Interviewer: We start with a nanobody and its target, a DUF951 domain-containing protein from Bacillota.

Target: MLVRYEVGDIVKMKKSHPCGSDRWEITRTGIDFGLKCIGCGRYVLVPRPKFEKAVKEIVEHKAT

Starting nanobody: QLQLVESGGGLVQAGGSMRLSCAASGTLVPYAMGWHRQAPGKQRELVARIGDDFIKYDDSVKGRFTISRDNTKNTVYLQMNSLKVEDTAVYYCAALVPIGPGPDSAKMYWGQGTQVTVSS

This is the structural model for those sequences.
Amino acid sequence: MLVRYEVGDIVKMKKSHPCGSDRWEITRTGIDFGLKCIGCGRYVLVPRPKFEKAVKEIVEHKAT
Amino acid sequence: QLQLVESGGGLVQAGGSMRLSCAASGTLVPYAMGWHRQAPGKQRELVARIGDDFIKYDDSVKGRFTISRDNTKNTVYLQMNSLKVEDTAVYYCAALVPIGPGPDSAKMYWGQGTQVTVSS
Repeated sequence: MLVRYEVGDIVKMKKSHPCGSDRWEITRTGIDFGLKCIGCGRYVLVPRPKFEKAVKEIVEHKAT
Repeated sequence: QLQLVESGGGLVQAGGSMRLSCAASGTLVPYAMGWHRQAPGKQRELVARIGDDFIKYDDSVKGRFTISRDNTKNTVYLQMNSLKVEDTAVYYCAALVPIGPGPDSAKMYWGQGTQVTVSS
């Protein structure tokens, strides 16, 4: 089953960010994922394979 | 290298106001700065944080505290209004610096802290 990630989803990462949060908003999808830390606003681009290895779960889908 | 120099703090009556300042200096450039506080017998907790396109407040201080920074982005201020006895704590300036390209590649730097005491 293919997991679908959408812009606006909130994911929980396996490792905590040094700011104390493990929650990130997806700002971009595709071959690279844009991620923004909920706790501190850090923005990074992560290759899709690395992102998929690092994510623990989707904790919130984009509100409709 | 990053140094955080705090100023402000002291004793104030409940309902009063106080302003904290924190200046960052050194070769490292933080992407976010803010304050945490530690009350007696409690863990250190986030109070407010500011960065590019980012401001976050703890729910207990929303509407009473305002975080801001100067044009150079190396000094942040915490304006504390309508102070309550439960705001009594040591307030620590904190800064976040990227140390690599990945999401876990950041480091938090701390100031030495300043006491804020709110008396009834």

How does it sit?

Designer: Numbering sequentially along each chain, the binder's Tyr31 in CDR1, Arg49 and Phe54 in CDR2, and Leu96 in CDR3 gather around the target's Cys40 loop. CDR3 also makes backbone hydrogen bonds to target Arg42 and reaches Trp24 and Lys15. All structures and outcomes here are computed by comparing predicted interfaces, not measured. Each step builds on the best design so far, the parent sequence.

Interviewer: Sort Y31I with D104S: stronger binder, weaker binder, or no change?

Designer: A far weaker binder, as predicted. In the parent sequence, Tyr31 rests on target Cys40 and Arg42, and Asp104 forms a salt bridge with target Lys15. The swaps remove both ring and charge, and the variant has no reliable placement. Either loss could be responsible.

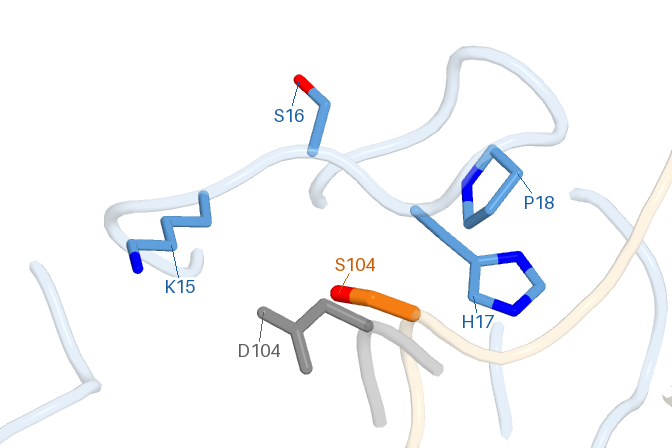
D104S beside target Lys15, Ser16, His17 and Pro18, with the old side chain gray, the new one orange and target residues blue. Here and below, any dashes link polar atoms that lie close in one sampled model; the discussion ignores those that don't recur across predictions.

Interviewer: Does Y31Q with R49Y leave binding intact?

Designer: No, it severely impairs predicted binding. Binder Arg49 hydrogen-bonds to the backbone of target Gly39 and, like Tyr31, touches target Cys40. Tyrosine may not reproduce arginine's flexible reach, and glutamine has no ring, but the new contacts are too uncertain to read.

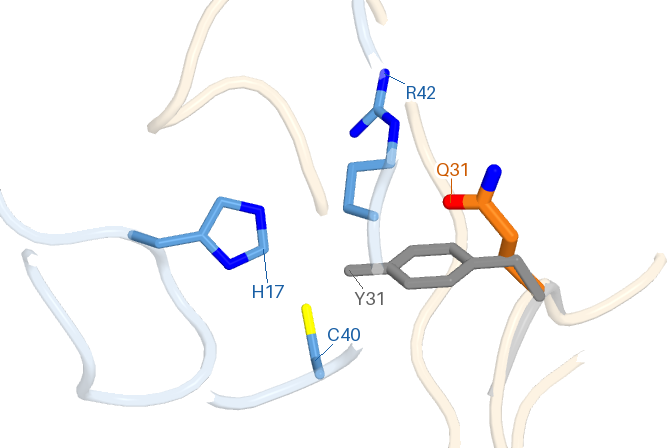
Y31Q overlaid on the parent's pose, near target His17, Cys40 and Arg42.

Interviewer: Does binding rise after F54G with S105Y?

Designer: No, it falls steeply in the prediction, with no dependable arrangement. Binder Phe54 covers target Ile38 through Gly41, which glycine has no side chain to do. Binder Ser105 bonds to target Arg42 through backbone, and a bulky tyrosine might disturb that fit.

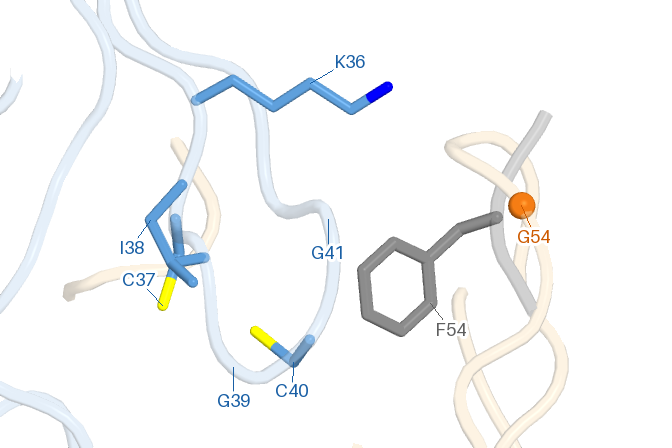
F54G overlaid on the parent's pose, beside target Lys36 through Gly41.

Interviewer: Pick the word for binding with L96A and D104P: stronger or weaker?

Designer: Weaker, by a large predicted margin, and the pose is unresolved. Alanine probably falls short of target Cys19 and Cys40, where binder Leu96 sits. Proline removes the charge that pairs with target Lys15 and also restricts the CDR3 backbone.

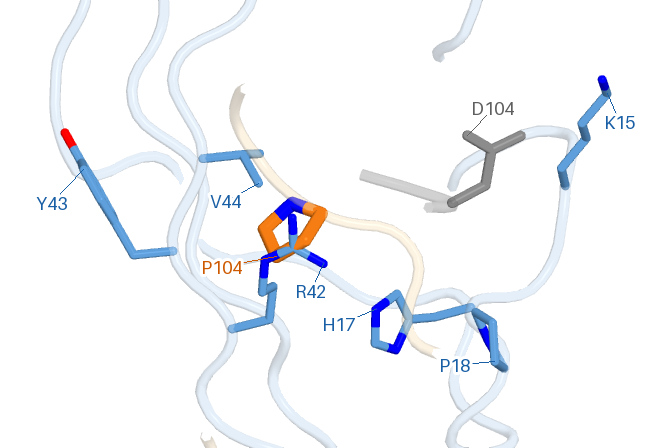
D104P overlaid on the parent's pose, near target Lys15, His17, Pro18 and Arg42.

Interviewer: What is the impact of Y31D with L96V on binding strength?

Designer: Predicted strength decreases sharply. Both original side chains touch target Cys40, and both replacements are shorter. No trustworthy pose emerges, but I infer that this patch loses nonpolar cover, while aspartate brings a charge that is costly to bury.

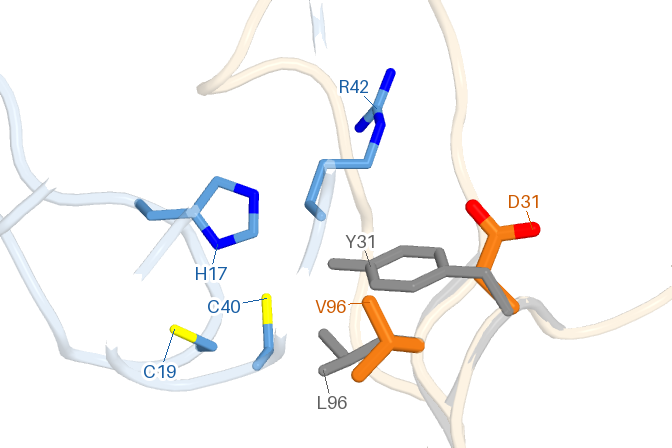
Y31D and L96V overlaid on the parent's pose, with target His17, Cys19, Cys40 and Arg42.

Interviewer: Can you tell me whether D104Y with S105D damages the interface?

Designer: No damage; binding is predicted to benefit, and this becomes the parent sequence. Binder Tyr104 trades the salt bridge for a hydrogen bond to target Lys15's backbone and lies along Lys15, Ser16 and His17. Binder Asp105 keeps the backbone bond to target Arg42, though Ala106 leaves target Pro18. The ring's broad contact may explain the gain, but the swaps aren't separated.

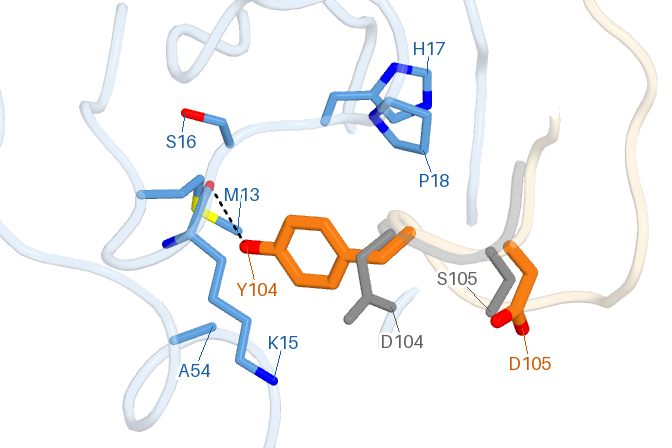
D104Y and S105D with target Met13, Lys15, Ser16, His17 and Pro18.

Interviewer: Where does D53L with L96I belong: stronger, weaker, or unchanged?

Designer: Much weaker, by prediction, with no settled placement. Binder Asp53 has a backbone bond to target Lys36, and Leu96 fits against target Cys19 and Cys40. Isoleucine branches closer to the backbone than leucine, so shape may matter, although the swap at 53 could equally be the cause.

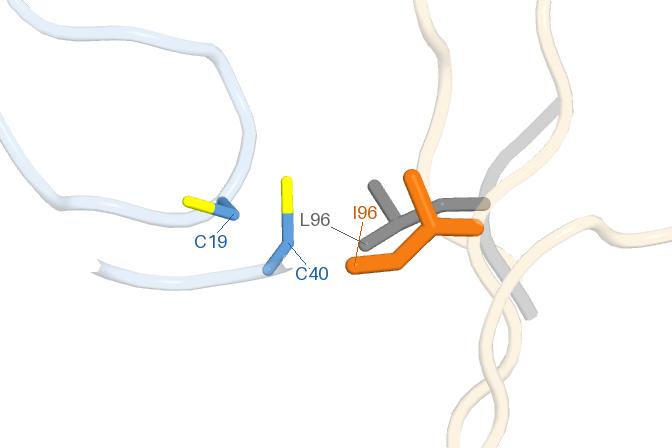
L96I beside target Cys19 and Cys40.

Interviewer: Is binding intact after Y31N with G100D?

Designer: No, modelled binding is badly impaired. Asparagine lacks the ring that meets target Cys40 and Arg42. Binder Gly100 makes a backbone bond to that arginine, perhaps using a conformation aspartate adopts less readily. The variant's pose is too doubtful to check this.

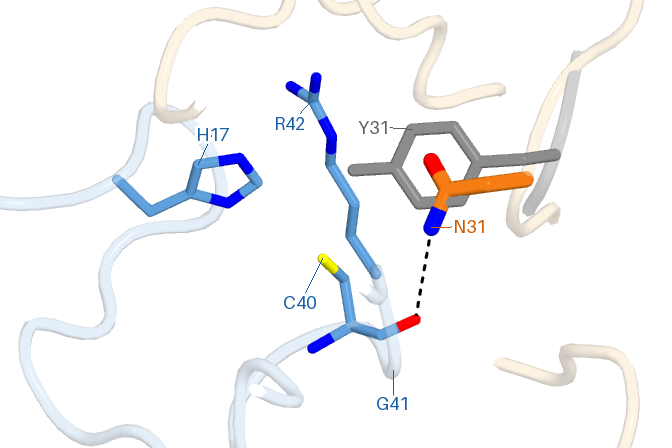
Y31N near target His17, Cys40, Gly41 and Arg42.

Interviewer: Determine whether binding rises after K56Q with Y104I.

Designer: No, it is predicted to fall a long way. Binder Lys56 rests against target Gly39, which glutamine only grazes. Binder Ile104 still touches target Lys15 but loses the hydrogen bond and the contacts with Ser16 and His17. Tyr31 gains a bond to target His17 and Ala106 regains target Pro18, apparently without compensating.

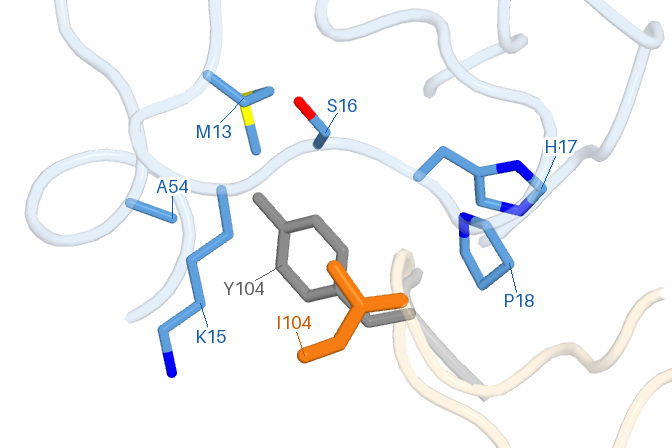
Y104I beside target Lys15, Ser16, His17 and Pro18.

Interviewer: Stronger or weaker with Y31I and Y104T?

Designer: Far weaker in the prediction. Two binder rings, one on target Cys40 and Arg42 and one along target Lys15 through His17, become small branched side chains. These plausibly cover too little surface, though there is no credible pose to inspect.

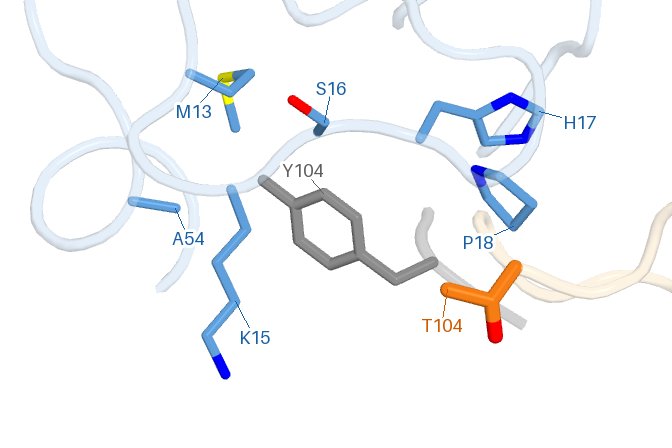
Y104T near target Lys15, Ser16, His17 and Pro18.

Interviewer: How does Y31F with P103I affect binding strength?

Designer: Computed strength increases, and both swaps enter the parent sequence. Binder Phe31 keeps the contacts with target Cys40 and Arg42, so the hydroxyl looks dispensable. Pro103 touches target Trp24 and Val46; isoleucine keeps those and adds Met13 and Leu35, suggesting a better-filled hydrophobic patch. In exchange, position 103 loses its backbone bond to target His17, and binder Tyr104 loses its Lys15 hydrogen bond and His17 contact.

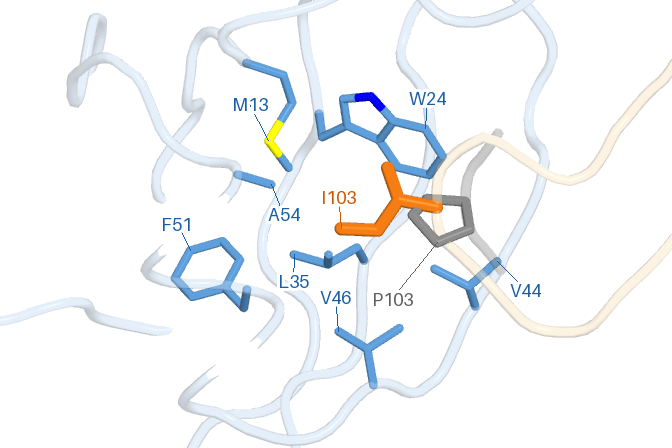
P103I among target Met13, Trp24, Leu35 and Val46.

Interviewer: Does R49N with F54R damage the interface?

Designer: Yes, binding is expected to suffer greatly, and the binder can't be placed reliably. Asparagine is probably too short to reach target Gly39's backbone as Arg49 does. At binder position 54, a flexible charged chain replaces the flat ring covering target Ile38 through Gly41.

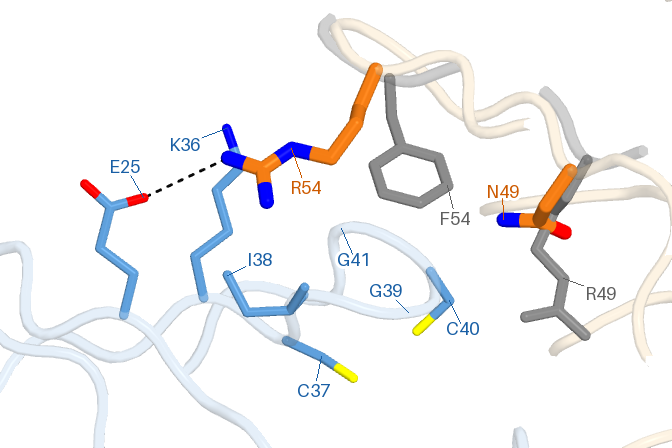
F54R and R49N beside target Lys36 through Gly41.

Interviewer: Sort F54L with P101Y: stronger, weaker, or no change?

Designer: Essentially no predicted change, so the parent sequence stays. Binder Leu54 retains only target Cys40 from the ring's footprint, and position 101 just brushes the target strand around Val44 either way. Binder Asp53 and Lys56 also lose their contacts. These losses don't explain the level result, but they suggest that leucine can serve at 54.

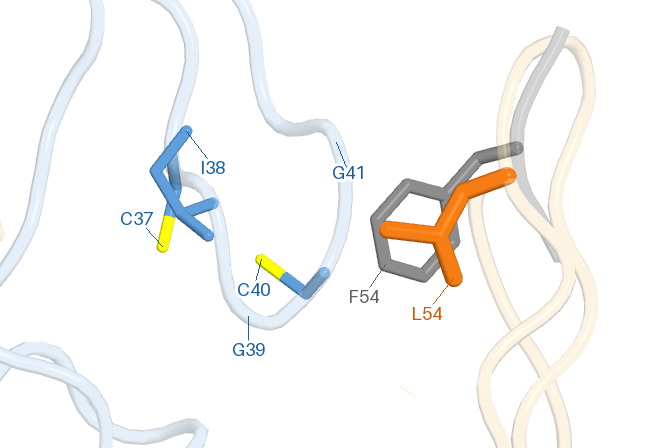
F54L beside target Cys37 through Gly41.

Interviewer: Does L96F with Y104W leave binding intact?

Designer: No, it heavily impairs predicted binding. Both side chains grow: binder Leu96 sits on target Cys19 and Cys40, and Tyr104 on target Lys15 and Ser16. Crowding at either site is possible, but without a convincing pose that remains a guess.

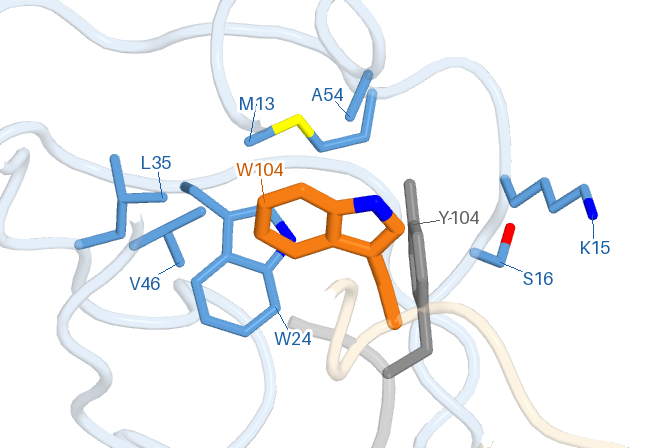
Y104W with target Met13, Lys15, Ser16 and Trp24.

Interviewer: Does binding rise with L28I and Y104D?

Designer: No, predicted binding falls. Binder position 28 has no lasting target contact before or after. Asp104 merely skims target Lys15 through Pro18, without recovering the starting salt bridge. Binder Ile103 gains a backbone bond to target His17, while Lys56 leaves target Gly39. Losing the ring's packing seems the likelier cause.

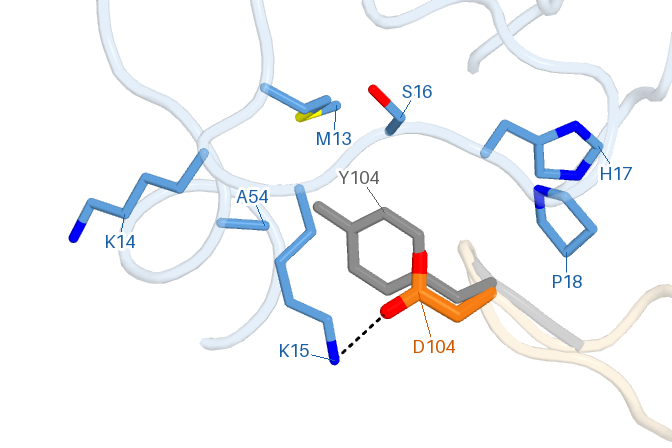
Y104D near target Met13 through Pro18.

Interviewer: Which word fits F54S with G100K, stronger or weaker?

Designer: Weaker, and greatly so in the model, which finds no clear placement. Serine offers little nonpolar surface to the target's Cys40 loop. Lysine puts a positive charge where binder Gly100 bonds to target Arg42, so repulsion may contribute.

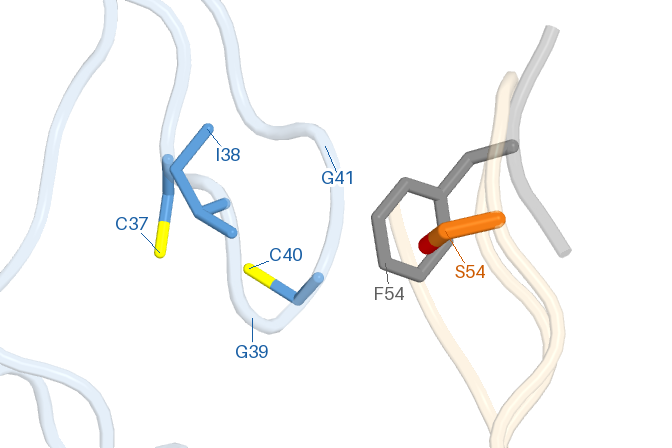
F54S beside target Cys37 through Gly41.

Interviewer: Identify the impact of V29P with P98D.

Designer: Predicted binding strength increases, making this the parent sequence. Binder Pro98 hardly reaches target Arg42, whereas Asp98 forms a salt bridge with it. Binder Gly102 and Ile103 gain backbone bonds to that arginine, and Arg49 adds a bond to target Cys19's backbone, though Asp53 loses its bond to target Lys36. Charge pairing is an appealing explanation, but position 29, despite having no stable contact in either form, might help by shaping CDR1.

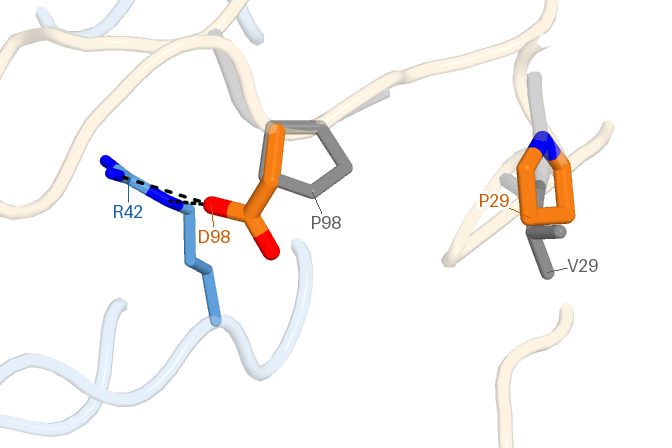
P98D and V29P with target Arg42.

Interviewer: Would R49S with Y104F damage the interface?

Designer: Yes, predicted binding suffers severely. Binder Ser49 loses arginine's bonds to the target backbone at Cys19 and Gly39 and its contact with Cys40, while Phe54 slips off target Ile38. Binder Phe104 keeps target Lys15 and Ser16 and adds Met13 and Ala54, so I suspect the missing arginine.

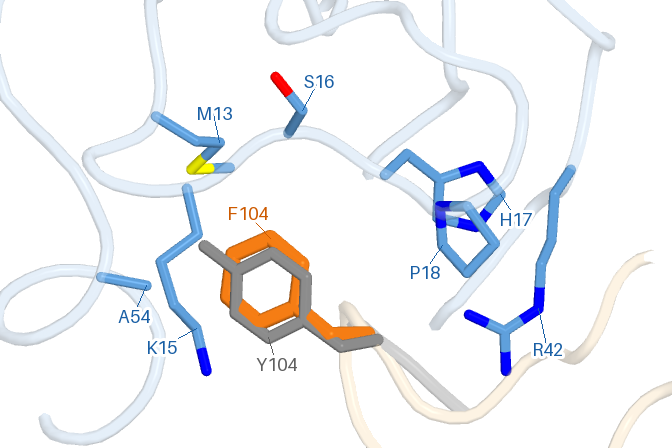
Y104F with target Met13, Lys15, Ser16 and Ala54.

Interviewer: And F31Q with I103W: stronger binder, weaker binder, or no change?

Designer: A far weaker binder, the prediction says. Binder Gln31 replaces ring packing with a hydrogen bond to target Cys40's backbone. Trp103 reaches target Met13, Phe51 and Ala54 but leaves Trp24, and its backbone bond moves from target Arg42 to His17. Binder Asp105 and Ala106 also lose Arg42, although Tyr104 gains contacts. The bulky ring may pull CDR3 away from that arginine, or the lost ring at 31 may matter more.

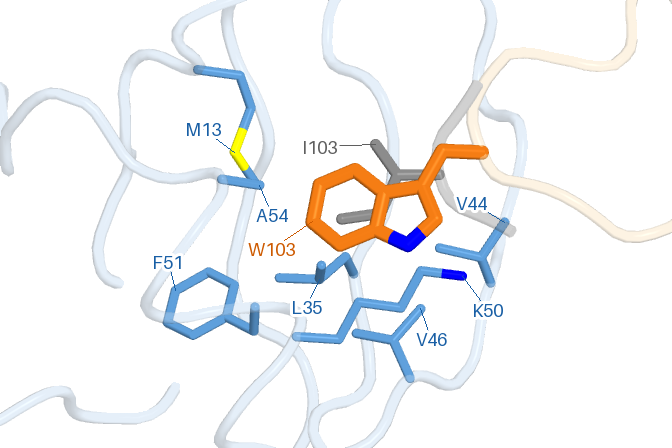
I103W among target Met13, Leu35, Val46, Phe51 and Ala54.

Interviewer: Which design comes out best overall?

Designer: The one carrying V29P, Y31F, P98D, P103I, D104Y and S105D. It is predicted to bind far better than the start, with a confidently modelled interface.

Its sequence: QLQLVESGGGLVQAGGSMRLSCAASGTLPPFAMGWHRQAPGKQRELVARIGDDFIKYDDSVKGRFTISRDNTKNTVYLQMNSLKVEDTAVYYCAALVDIGPGIYDAKMYWGQGTQVTVSS

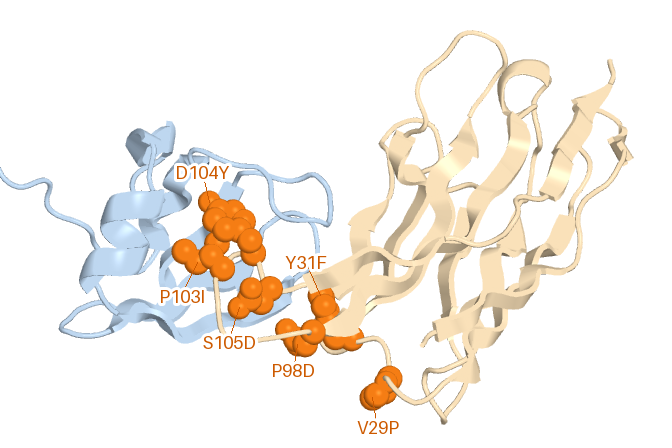
The whole final complex, with the target pale blue, the binder pale orange and side chains that differ from the start as orange spheres.

Interviewer: What does this target want from a binder?

Designer: The predictions favor close cover of the target's Cys19 and Cys40 loops: an aromatic ring at binder position 31, arginine at 49 to bond with the target backbone, phenylalanine or perhaps leucine at 54, and leucine at 96. Around target Arg42, they favor aspartate at binder position 98 and backbone bonds from Gly100, Gly102, Ile103 and Asp105. Ile103 also suits the target's hydrophobic Trp24, Leu35 and Val46, while Tyr104 lies along target Lys15 and Ser16.

They disfavor removing the rings at binder positions 31 and 104, replacing Arg49, Leu96 or Gly100, putting tiny or charged residues at 54, and gaining contacts at the expense of target Arg42. Because the swaps all come in pairs, each single-position preference remains an inference.